A glutamate on a helix of the putative oxidoreductase YtkK lies against the backbone of a nanobody's CDR2 loop, in a largely helical site that mixes hydrophobic and charged side chains. All structures and effects on binding described here come from computation, not experiment.

Target sequence: MRHALITAGSKGLGRKVTETLLAKGYSVTVNYRQDEEAVSRLKEACPDCLDRLQFVKGDVTKKEDLLRIAEAALNRFGRIDFLINNAGPYIFERKKLADYTDDEWYGMLEGNLSAVFHLFKAVIPIMRKQQFGRIITYGFQGAAHAPGWLHRSAFGAAKVGLASLTKTIAIEEAEFGITANMVCPGDIVGDMKEASIEEARMRIGKEKTPIGRSGTGEDIARIIAFLCEENSDLVTGTVIEATGGLNVINKNQTT

Starting nanobody: QVQLQESGGGSVQAGGSLTLSCAASGYPDVLAARGWFRQAPGKENEGVAAIGSILGETTYADSVKGRFTISRDNAKDTVYLRMNSLKPEDTAIYYCASLLNNRLRRSNVDYWGQGTQVTVSS

Co-folded model of the target and the binder:
């Protein structure tokens, strides 16, 4: 049975990925930081999944926690086939680089880039021995081309670095049946992170995307599930943007 | 390539104690568990004890529970097997092993040491 390790997988986009992988018959180790209510709700949503579902508390900005999470995943299910690097700390305050603190800078690098490096070091040797692996990272629109992103200096820099690292791992590990790809969600906010596509199509209101509906967690989860399939091995080293045709960085730039 | 080197084997009277050591060199996997297996004359190779890399969770064969203790010093890449209350049936070649996880199974072994003899006289 294939097994997924997903960081920050108890709510939001991560929860929808978790639910989608469980529905496909996979086992899932879900990392979460502190939200026990989200854990309880996910357990209640799939009572028949509990023997294929594990929760591991830990802070992805801490190397020791990341290694504990990966070991717990390996010990519980004996393999790690999918590594879903869904956790991505984010600074919501819009501010220029000059106003960032050192802690904010290092926190963004640690949580969005170094965390993935530590998980790669722990998990890739396992995937090599299995001769199979599916690695998913998350970015933002245009990360593969190093765009400037007003007010998002630390996060943007970390994700551009992660895009390069994802492509590097894709090349280095392909001979072992391992693929690595980045998914770049567009604006998926609030309750849409856990919504179905059907729910989004039924919304009445003003939709900002060219396709005419909001993006959802299901949109992202379907892409990830596809990339994790046995026969998806030709897709590696790519950066897939899912924005509904909307330009989501620098939206309010006037000049 | 990982290399495993055992030490600390020898002869002891029943009821005595020995401590085995196993040092790893090379580039061990971050999550590799470490363990001990043994082969007594005319018997199948059997798992003795294992310890996880990060959490330090231990697994013991029923025949050694309460008598043997496995421990790990990650700074030295070394594991220890402290064997107390030794019995003649503990006589075997003891092999250090690097394992995929802390489950005490031969199929989980990635690398083997060369073995060290433990002899327990009645």
């Amino acid at each position: 049975m294939r097994h997924a390790l997903i960081t920050a997988g108890s709510k939001g986009l991560g929860r929808k990925v978790t639910e989608t992988l469980l529905a496909k018959g996979y086992s899932v180790t879900v990392n979460y930081r502190q939200d026990e209510e989200a854990v309880s709700r996910l357990k209640e949503a799939c009572p028949d999944c509990l023997d294929r579902l594990q929760f591991v508390k830990g802070d992805v900005t801490k190397k020791e926690d990341l290694l504990r999470i990966a070991e717990a995943a390996l010990n519980r299910f004996g393999r790690i086939d999918f590594l879903i690097n869904n956790a991505g700390p984010y600074i919501f305050e819009r501010k220029k680089l000059a106003d960032y603190t050192d802690d904010e800078w290092y926190g963004m690098l640690e949580g969005n880039l170094s965390a993935v490096f530590h998980l790669f070091k722990a998990v890739i040797p396992i995937m090599r021995k299995q001769q199979f692996g599916r690695i998913i990272t998350y970015g933002f629109q245009g990360a593969a081309h190093a765009p400037g992103w007003l007010h998002r200096s630390a996060f943007g820099a970390a994700k551009v670095g992660l895009a390069s690292l994802t492509k590097t791992i894709a090349i280095e590990e392909a001979e072992f049946g391992i693929t690595a790809n980045m998914v770049c969600p567009g604006d998926i906010v609030g309750d849409m992170k856990e919504a179905s596509i059907e729910e989004a199509r039924m919304r009445i209101g003003k939709e900002k995307t060219p396709i005419g509906r909001s993006g959802t967690g299901e949109d992202i989860a379907r892409i990830i599930a596809f990339l994790c399939e046995e026969n998806s091995d030709l897709v590696t080293g790519t950066v897939i943007e899912a924005t509904g045709g909307l330009n989501v960085i620098n939206k309010n730039q006037t000049t | 390539q990982v290399q495993l080197q055992e030490s600390g084997g020898g002869s002891v009277q029943a009821g005595g104690s020995l401590t085995l050591s196993c040092a790893a060199s090379g580039y061990p996997d971050v999550l590799a568990a470490r363990g001990w297996f043994r082969q007594a004359p005319g018997k199948e190779n059997e798992g003795v004890a294992a310890i996880g890399s990060i959490l330090g969770e231990t697994t013991y064969a029923d025949s050694v529970k309460g008598r043997f203790t496995i421990s790990r010093d990650n700074a030295k890449d070394t594991v220890y097997l402290r064997m107390n209350s030794l019995k003649p049936e503990d006589t075997a070649i003891y092999y250090c092993a690097s394992l995929l996880n802390n489950r005490l199974r031969r199929s989980n072994v990635d690398y083997w040491g060369q073995g060290t003899q433990v002899t327990v006289s009645s």

Numbering runs sequentially along each chain rather than following an antibody scheme. The glutamate is the target's Glu71, which hydrogen-bonds to the backbone of binder Ser53, Ile54 and Leu55. Every change is made in the binder and compared with the reference, the best design so far, beginning with this one.

Trial 1. Does p.Asn101Asp gain or lose affinity relative to the reference?

Result: It is predicted to lose a great deal. Asn101, in CDR3, rests against target Leu74, whereas the aspartate variant has no reliably modelled binding position. The side chains are similar in size, so the likely problem is a negative charge beside a hydrophobic surface, or the loss of the amide's hydrogen-bond donor.

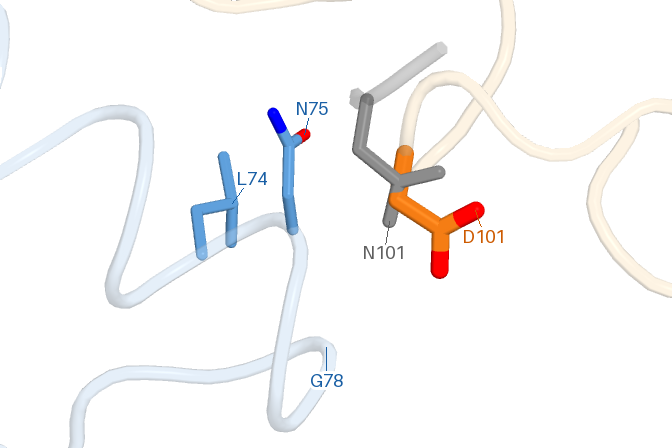
Close-up of p.Asn101Asp with target Leu74, Asn75 and Gly78, showing the old side chain in gray, the new one in orange and the target's residues in blue. Only one of the repeated predictions is pictured each time, with dashes for its possible hydrogen bonds; a bond that most other predictions lack is treated as absent in the text.

Trial 2. What binding outcome is expected for p.Asp29Phe?

Result: Likely much impaired. Asp29, in CDR1, lies against target Pro125 and forms a salt bridge with target Lys129. With phenylalanine, the nanobody cannot be placed with confidence. The change removes a charge and adds a large ring, which may not fit beside the proline.

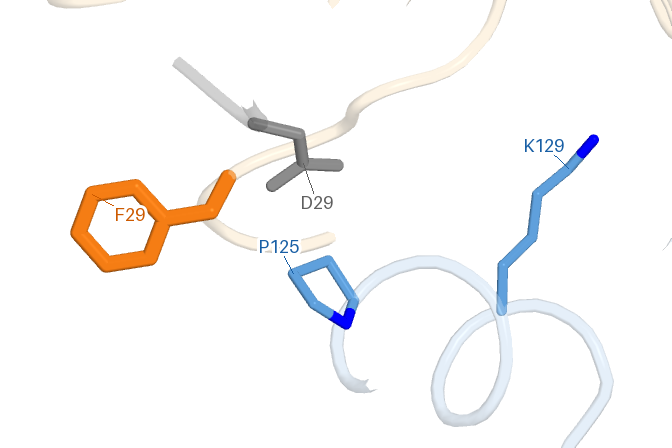
Close-up of p.Asp29Phe with target Pro125 and Lys129.

Trial 3. Does the p.Leu55His variant bind more tightly than the reference?

Result: No, it is predicted to bind far less tightly. Leu55, in CDR2, nestles against target Arg68 and Glu71. Histidine keeps the backbone hydrogen bond to Glu71 but loses that packing. The nanobody also shifts, and its Val30 leaves target Ala122. A flat, polar ring seems a poor substitute for leucine against the hydrocarbon stems of these charged residues.

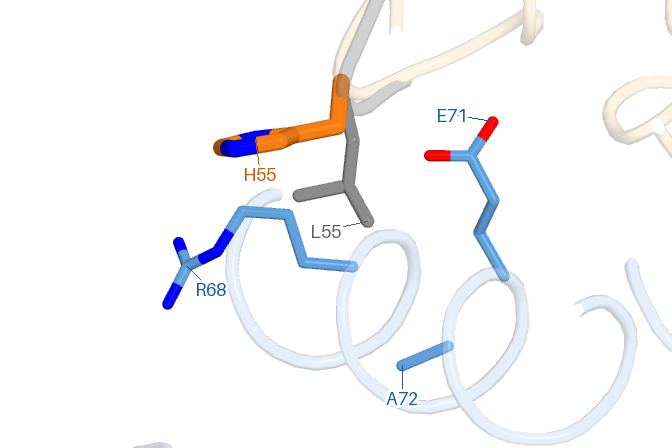
Close-up of p.Leu55His with target Arg68, Glu71 and Ala72.

Trial 4. Are p.Ser53Gly, p.Asn102Arg and p.Ser107Glu together affinity-enhancing, affinity-reducing or affinity-neutral?

Result: Strongly affinity-reducing, by prediction. Gly53 retains serine's backbone bond to target Glu71. In CDR3, Arg102 only grazes target Asn75, as asparagine did, and position 107 makes no lasting contact in either form. Elsewhere, binder Leu100 loses its contact with target Lys129. These modest differences do not account for so large a drop, and no one change can be blamed.

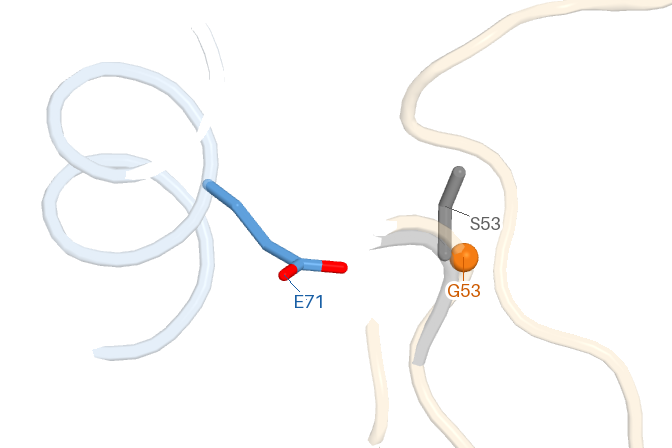
Close-up of p.Ser53Gly with target Glu71.

Trial 5. Does the p.Asp29Met variant still hold onto the target as well as the reference?

Result: No, it is expected to hold on much less well. Aspartate's contacts with target Pro125 and Lys129 give way to an uncertain binding position. Methionine is more flexible than phenylalanine but also larger than aspartate and uncharged, so these trials cannot separate crowding from loss of the salt bridge.

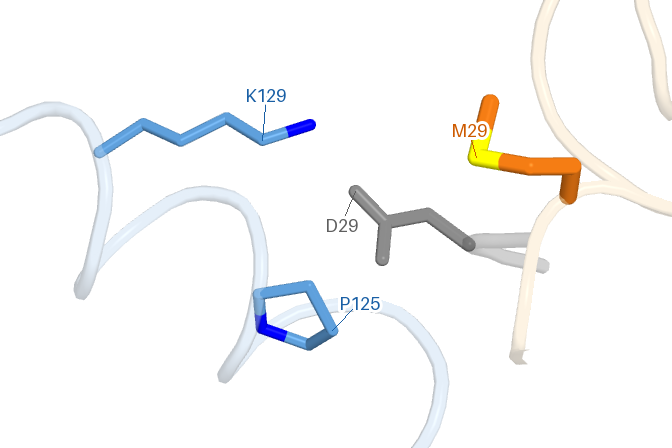
Close-up of p.Asp29Met, laid onto the earlier design's pose, with target Pro125 and Lys129.

Trial 6. Does p.Asn102Leu gain or lose affinity?

Result: It gains predicted affinity and becomes the reference. Where asparagine only brushes target Asn75, leucine sits against it. Binder Ser53 also adds a hydrogen bond to target Glu71, and binder Leu100 reaches target Ile126. Even a polar residue offers surface to cover, and leucine's fit may help seat the loops.

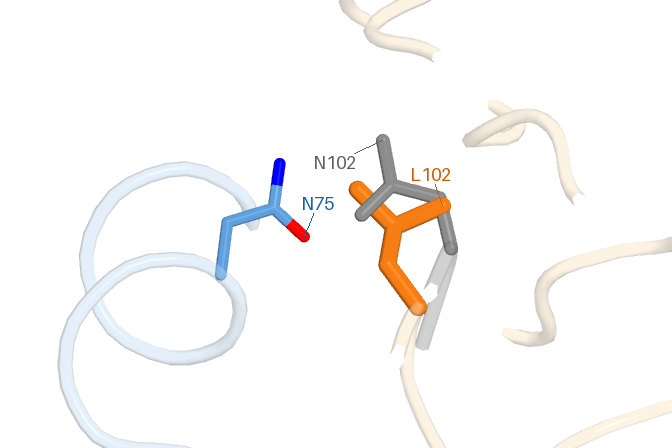
Close-up of p.Asn102Leu with target Asn75.

Trial 7. What outcome is expected from combining p.Leu31Met, p.Gly56Tyr and p.Arg103Gly?

Result: Binding is likely much impaired. In the reference, CDR1's Leu31 sits among target Ala70, Glu71, Leu74, Ala122 and Ile126. CDR2's Gly56 skims target Glu71, and CDR3's Arg103 skims target Arg76, Phe77 and Gly78. The variant yields no dependable model of the complex. A poorer fit at 31, crowding at 56 or a looser loop at 103 could each contribute.

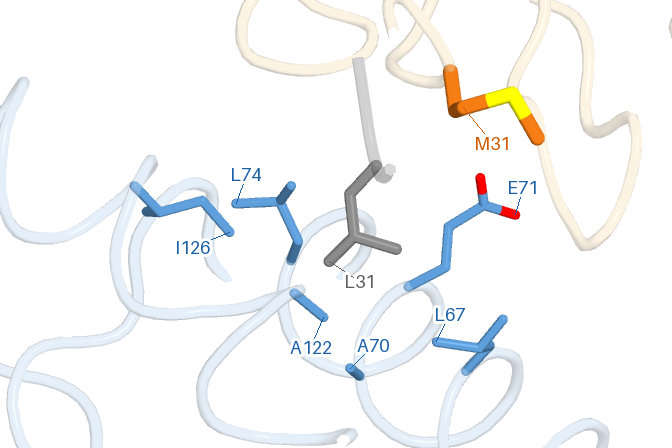
Close-up of p.Leu31Met, laid onto the earlier design's pose, with target Leu67, Ala70, Glu71, Leu74, Ala122 and Ile126.

Trial 8. Does the p.Gly52Ser variant bind more tightly than the reference?

Result: Yes, it is predicted to bind more tightly, and the change is kept. Gly52, in CDR2, hardly meets target Glu71. Serine fits against that residue and hydrogen-bonds to both it and target Asn75, while binder Glu57 gains contact with Asn75. A small hydroxyl side chain appears well suited to linking these polar groups, which lie a helical turn apart.

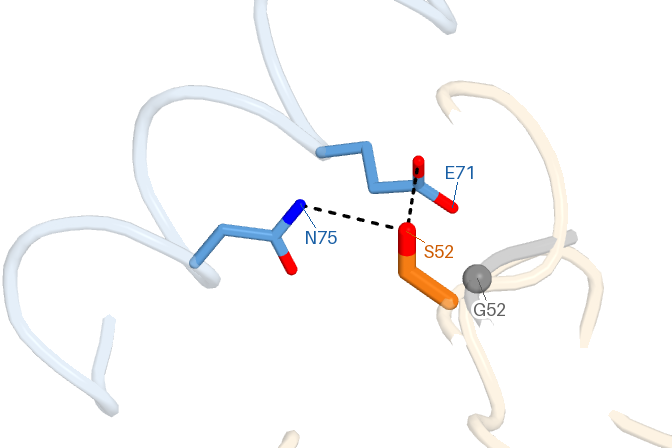
Close-up of p.Gly52Ser with target Glu71 and Asn75.

Trial 9. Is the combination of p.Val30Phe, p.Ser52Asn and p.Leu55Asn affinity-enhancing, affinity-reducing or affinity-neutral?

Result: It is computed to be strongly affinity-reducing. In the reference, Val30 in CDR1 touches target Leu67, Ser52 links target Glu71 and Asn75, and Leu55 covers target Arg68, Glu71 and Ala72. The variant's placement is unresolved. Added bulk at 30 or 52, or polarity at 55, could be responsible, but the effects cannot be separated.

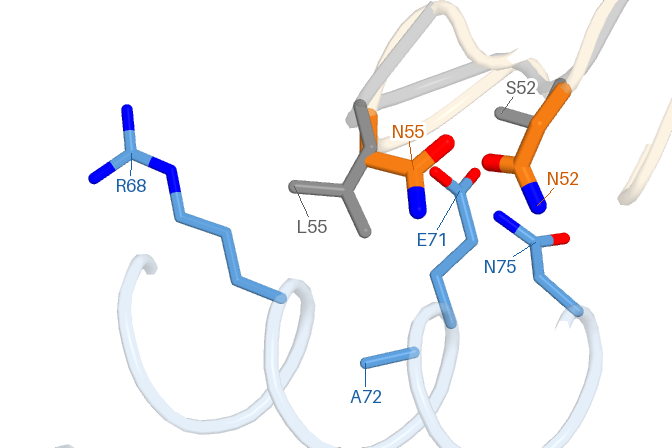
Close-up of p.Leu55Asn and p.Ser52Asn, laid onto the earlier design's pose, with target Arg68, Glu71, Ala72 and Asn75.

Trial 10. Does the p.Leu55Phe variant hold onto the target as well as the reference?

Result: No, its predicted hold is far weaker. Leucine lies along target Arg68, Glu71 and Ala72, with its backbone bonded to Glu71, whereas phenylalanine gives no trustworthy binding arrangement. Taken with the histidine trial, this suggests that hydrophobicity is not enough and that leucine's branched shape matters.

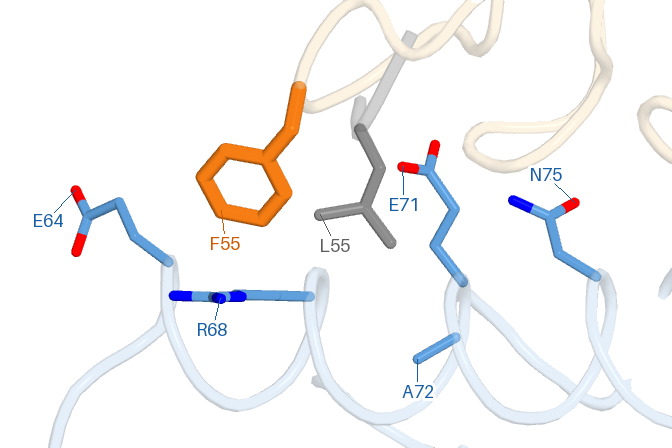
Close-up of p.Leu55Phe with target Glu64, Arg68, Glu71, Ala72 and Asn75.

Trial 11. Does p.Asp29Ser gain or lose affinity?

Result: Neither, as predicted binding is about the same, so the reference stands. In this reference Asp29 contacts target Pro125 but no longer forms its salt bridge. Serine makes only glancing contact with the proline. The charge seems dispensable here, which points toward size as the trouble with phenylalanine and methionine, although those were tried in the starting design.

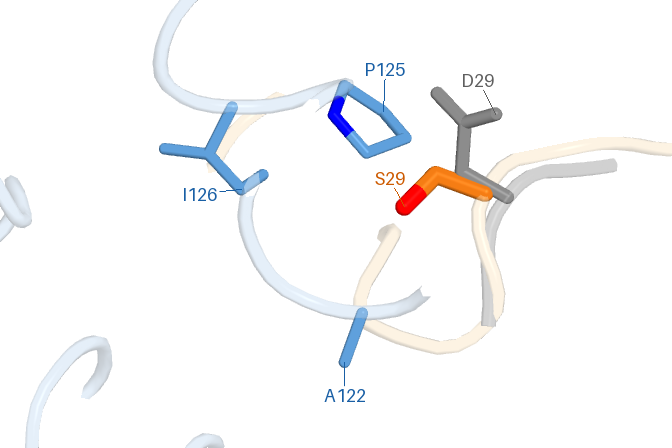
Close-up of p.Asp29Ser with target Ala122, Pro125 and Ile126.

Trial 12. What binding outcome is expected when p.Asp29Ser, p.Val30Ile and p.Asp110Phe are made together?

Result: Likely improved, and all three enter the reference. Ser29 keeps aspartate's contact with target Pro125 and adds a hydrogen bond to the backbone of target Ala122. Ile30 meets target Leu67, as valine did. In CDR3, Phe110 trades aspartate's salt bridge with target Lys129 for packing against it, plausibly along its hydrocarbon stem. Serine alone made little difference, so the gain seems to need at least one of the other changes, though neither is isolated.

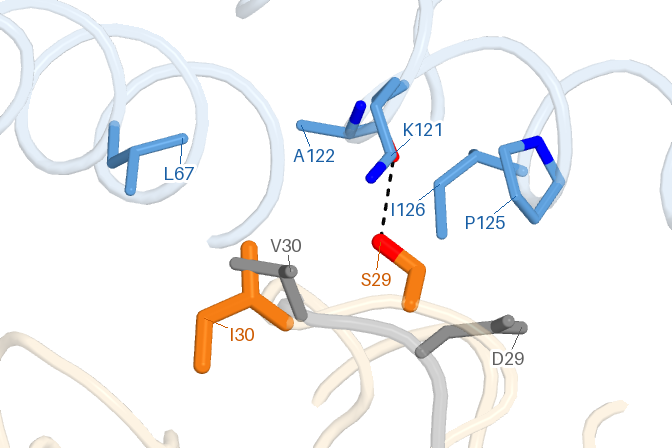
Close-up of p.Asp29Ser and p.Val30Ile with target Leu67, Lys121, Ala122, Pro125 and Ile126.

Trial 13. Does the p.Leu31Phe variant bind more tightly than the reference?

Result: No, far less tightly in the prediction. Leu31 is surrounded by target Ala70, Glu71, Leu74, Ala122, Val123 and Ile126. Phenylalanine retains only a faint contact with Glu71, and binder Ser29 loses both target Ala122 and Pro125. The ring is probably ill-shaped for this mostly hydrophobic pocket and displaces the neighboring part of CDR1.

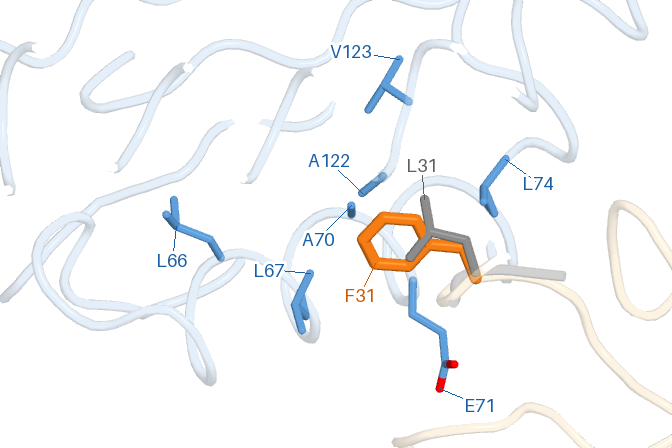
Close-up of p.Leu31Phe with target Leu66, Leu67, Ala70, Glu71, Leu74, Ala122 and Val123.

Trial 14. Are p.Ser29Met, p.Ile54Tyr and p.Ser107Leu together affinity-enhancing, affinity-reducing or affinity-neutral?

Result: They are predicted to be strongly affinity-reducing. Met29 stays against target Pro125 but lacks serine's bond to target Ala122. Tyr54 preserves isoleucine's contacts with target Leu67 and Glu71 but loses target Arg68. Position 107 scarcely reaches target Lys129 in either form, and binder Leu31 loses target Ile126. Methionine's earlier showing makes it a suspect, but the other changes may contribute.

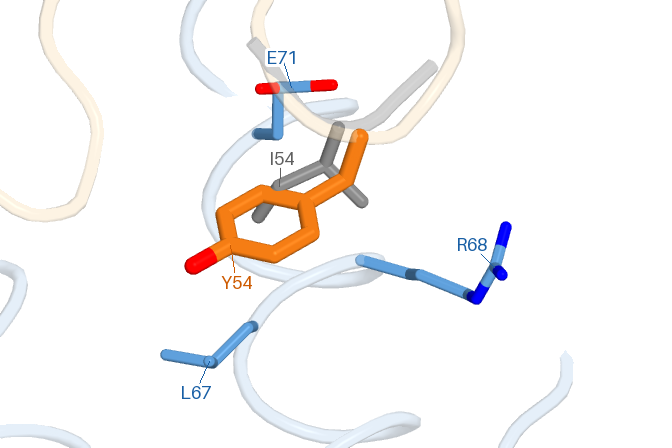
Close-up of p.Ile54Tyr with target Leu67, Arg68 and Glu71.

The best design overall comes from trial 12. It carries p.Asp29Ser, p.Val30Ile, p.Gly52Ser, p.Asn102Leu and p.Asp110Phe, has a confidently modelled interface, and is predicted to bind far better than the starting nanobody.

Final nanobody: QVQLQESGGGSVQAGGSLTLSCAASGYPSILAARGWFRQAPGKENEGVAAISSILGETTYADSVKGRFTISRDNAKDTVYLRMNSLKPEDTAIYYCASLLNLRLRRSNVFYWGQGTQVTVSS

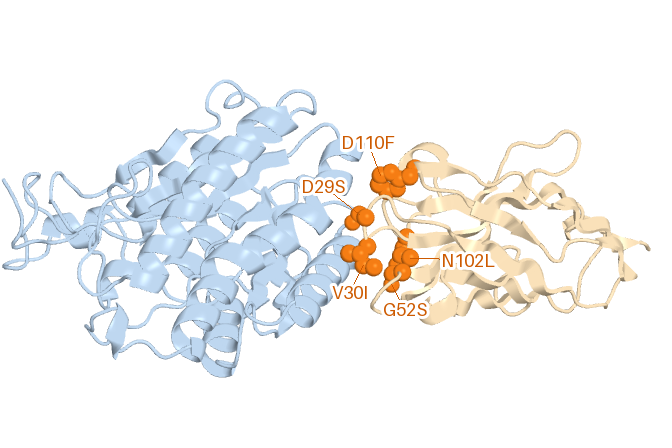
The whole final complex, with the target in pale blue, the binder in pale orange and the side chains that differ from the start as orange spheres.

For this target, the predictions favor a CDR2 backbone that hydrogen-bonds to target Glu71 through binder positions 53 to 55, with serine at 52 linking target Glu71 and Asn75. Around these bonds they favor branched aliphatic binder side chains: Leu31 in the pocket by target Leu74 and Ala122, Ile30 and Ile54 against target Leu67, Leu55 along target Arg68 and Ala72, and Leu102 over target Asn75. Binder position 29 does best with a small polar residue, and 101 with a neutral amide beside target Leu74. Target Lys129 can be met by hydrophobic packing from binder Leu100 and Phe110, although phenylalanine is supported only in combination. The predictions argue against rings at binder positions 31 and 55, bulky side chains at 29 and aspartate at 101.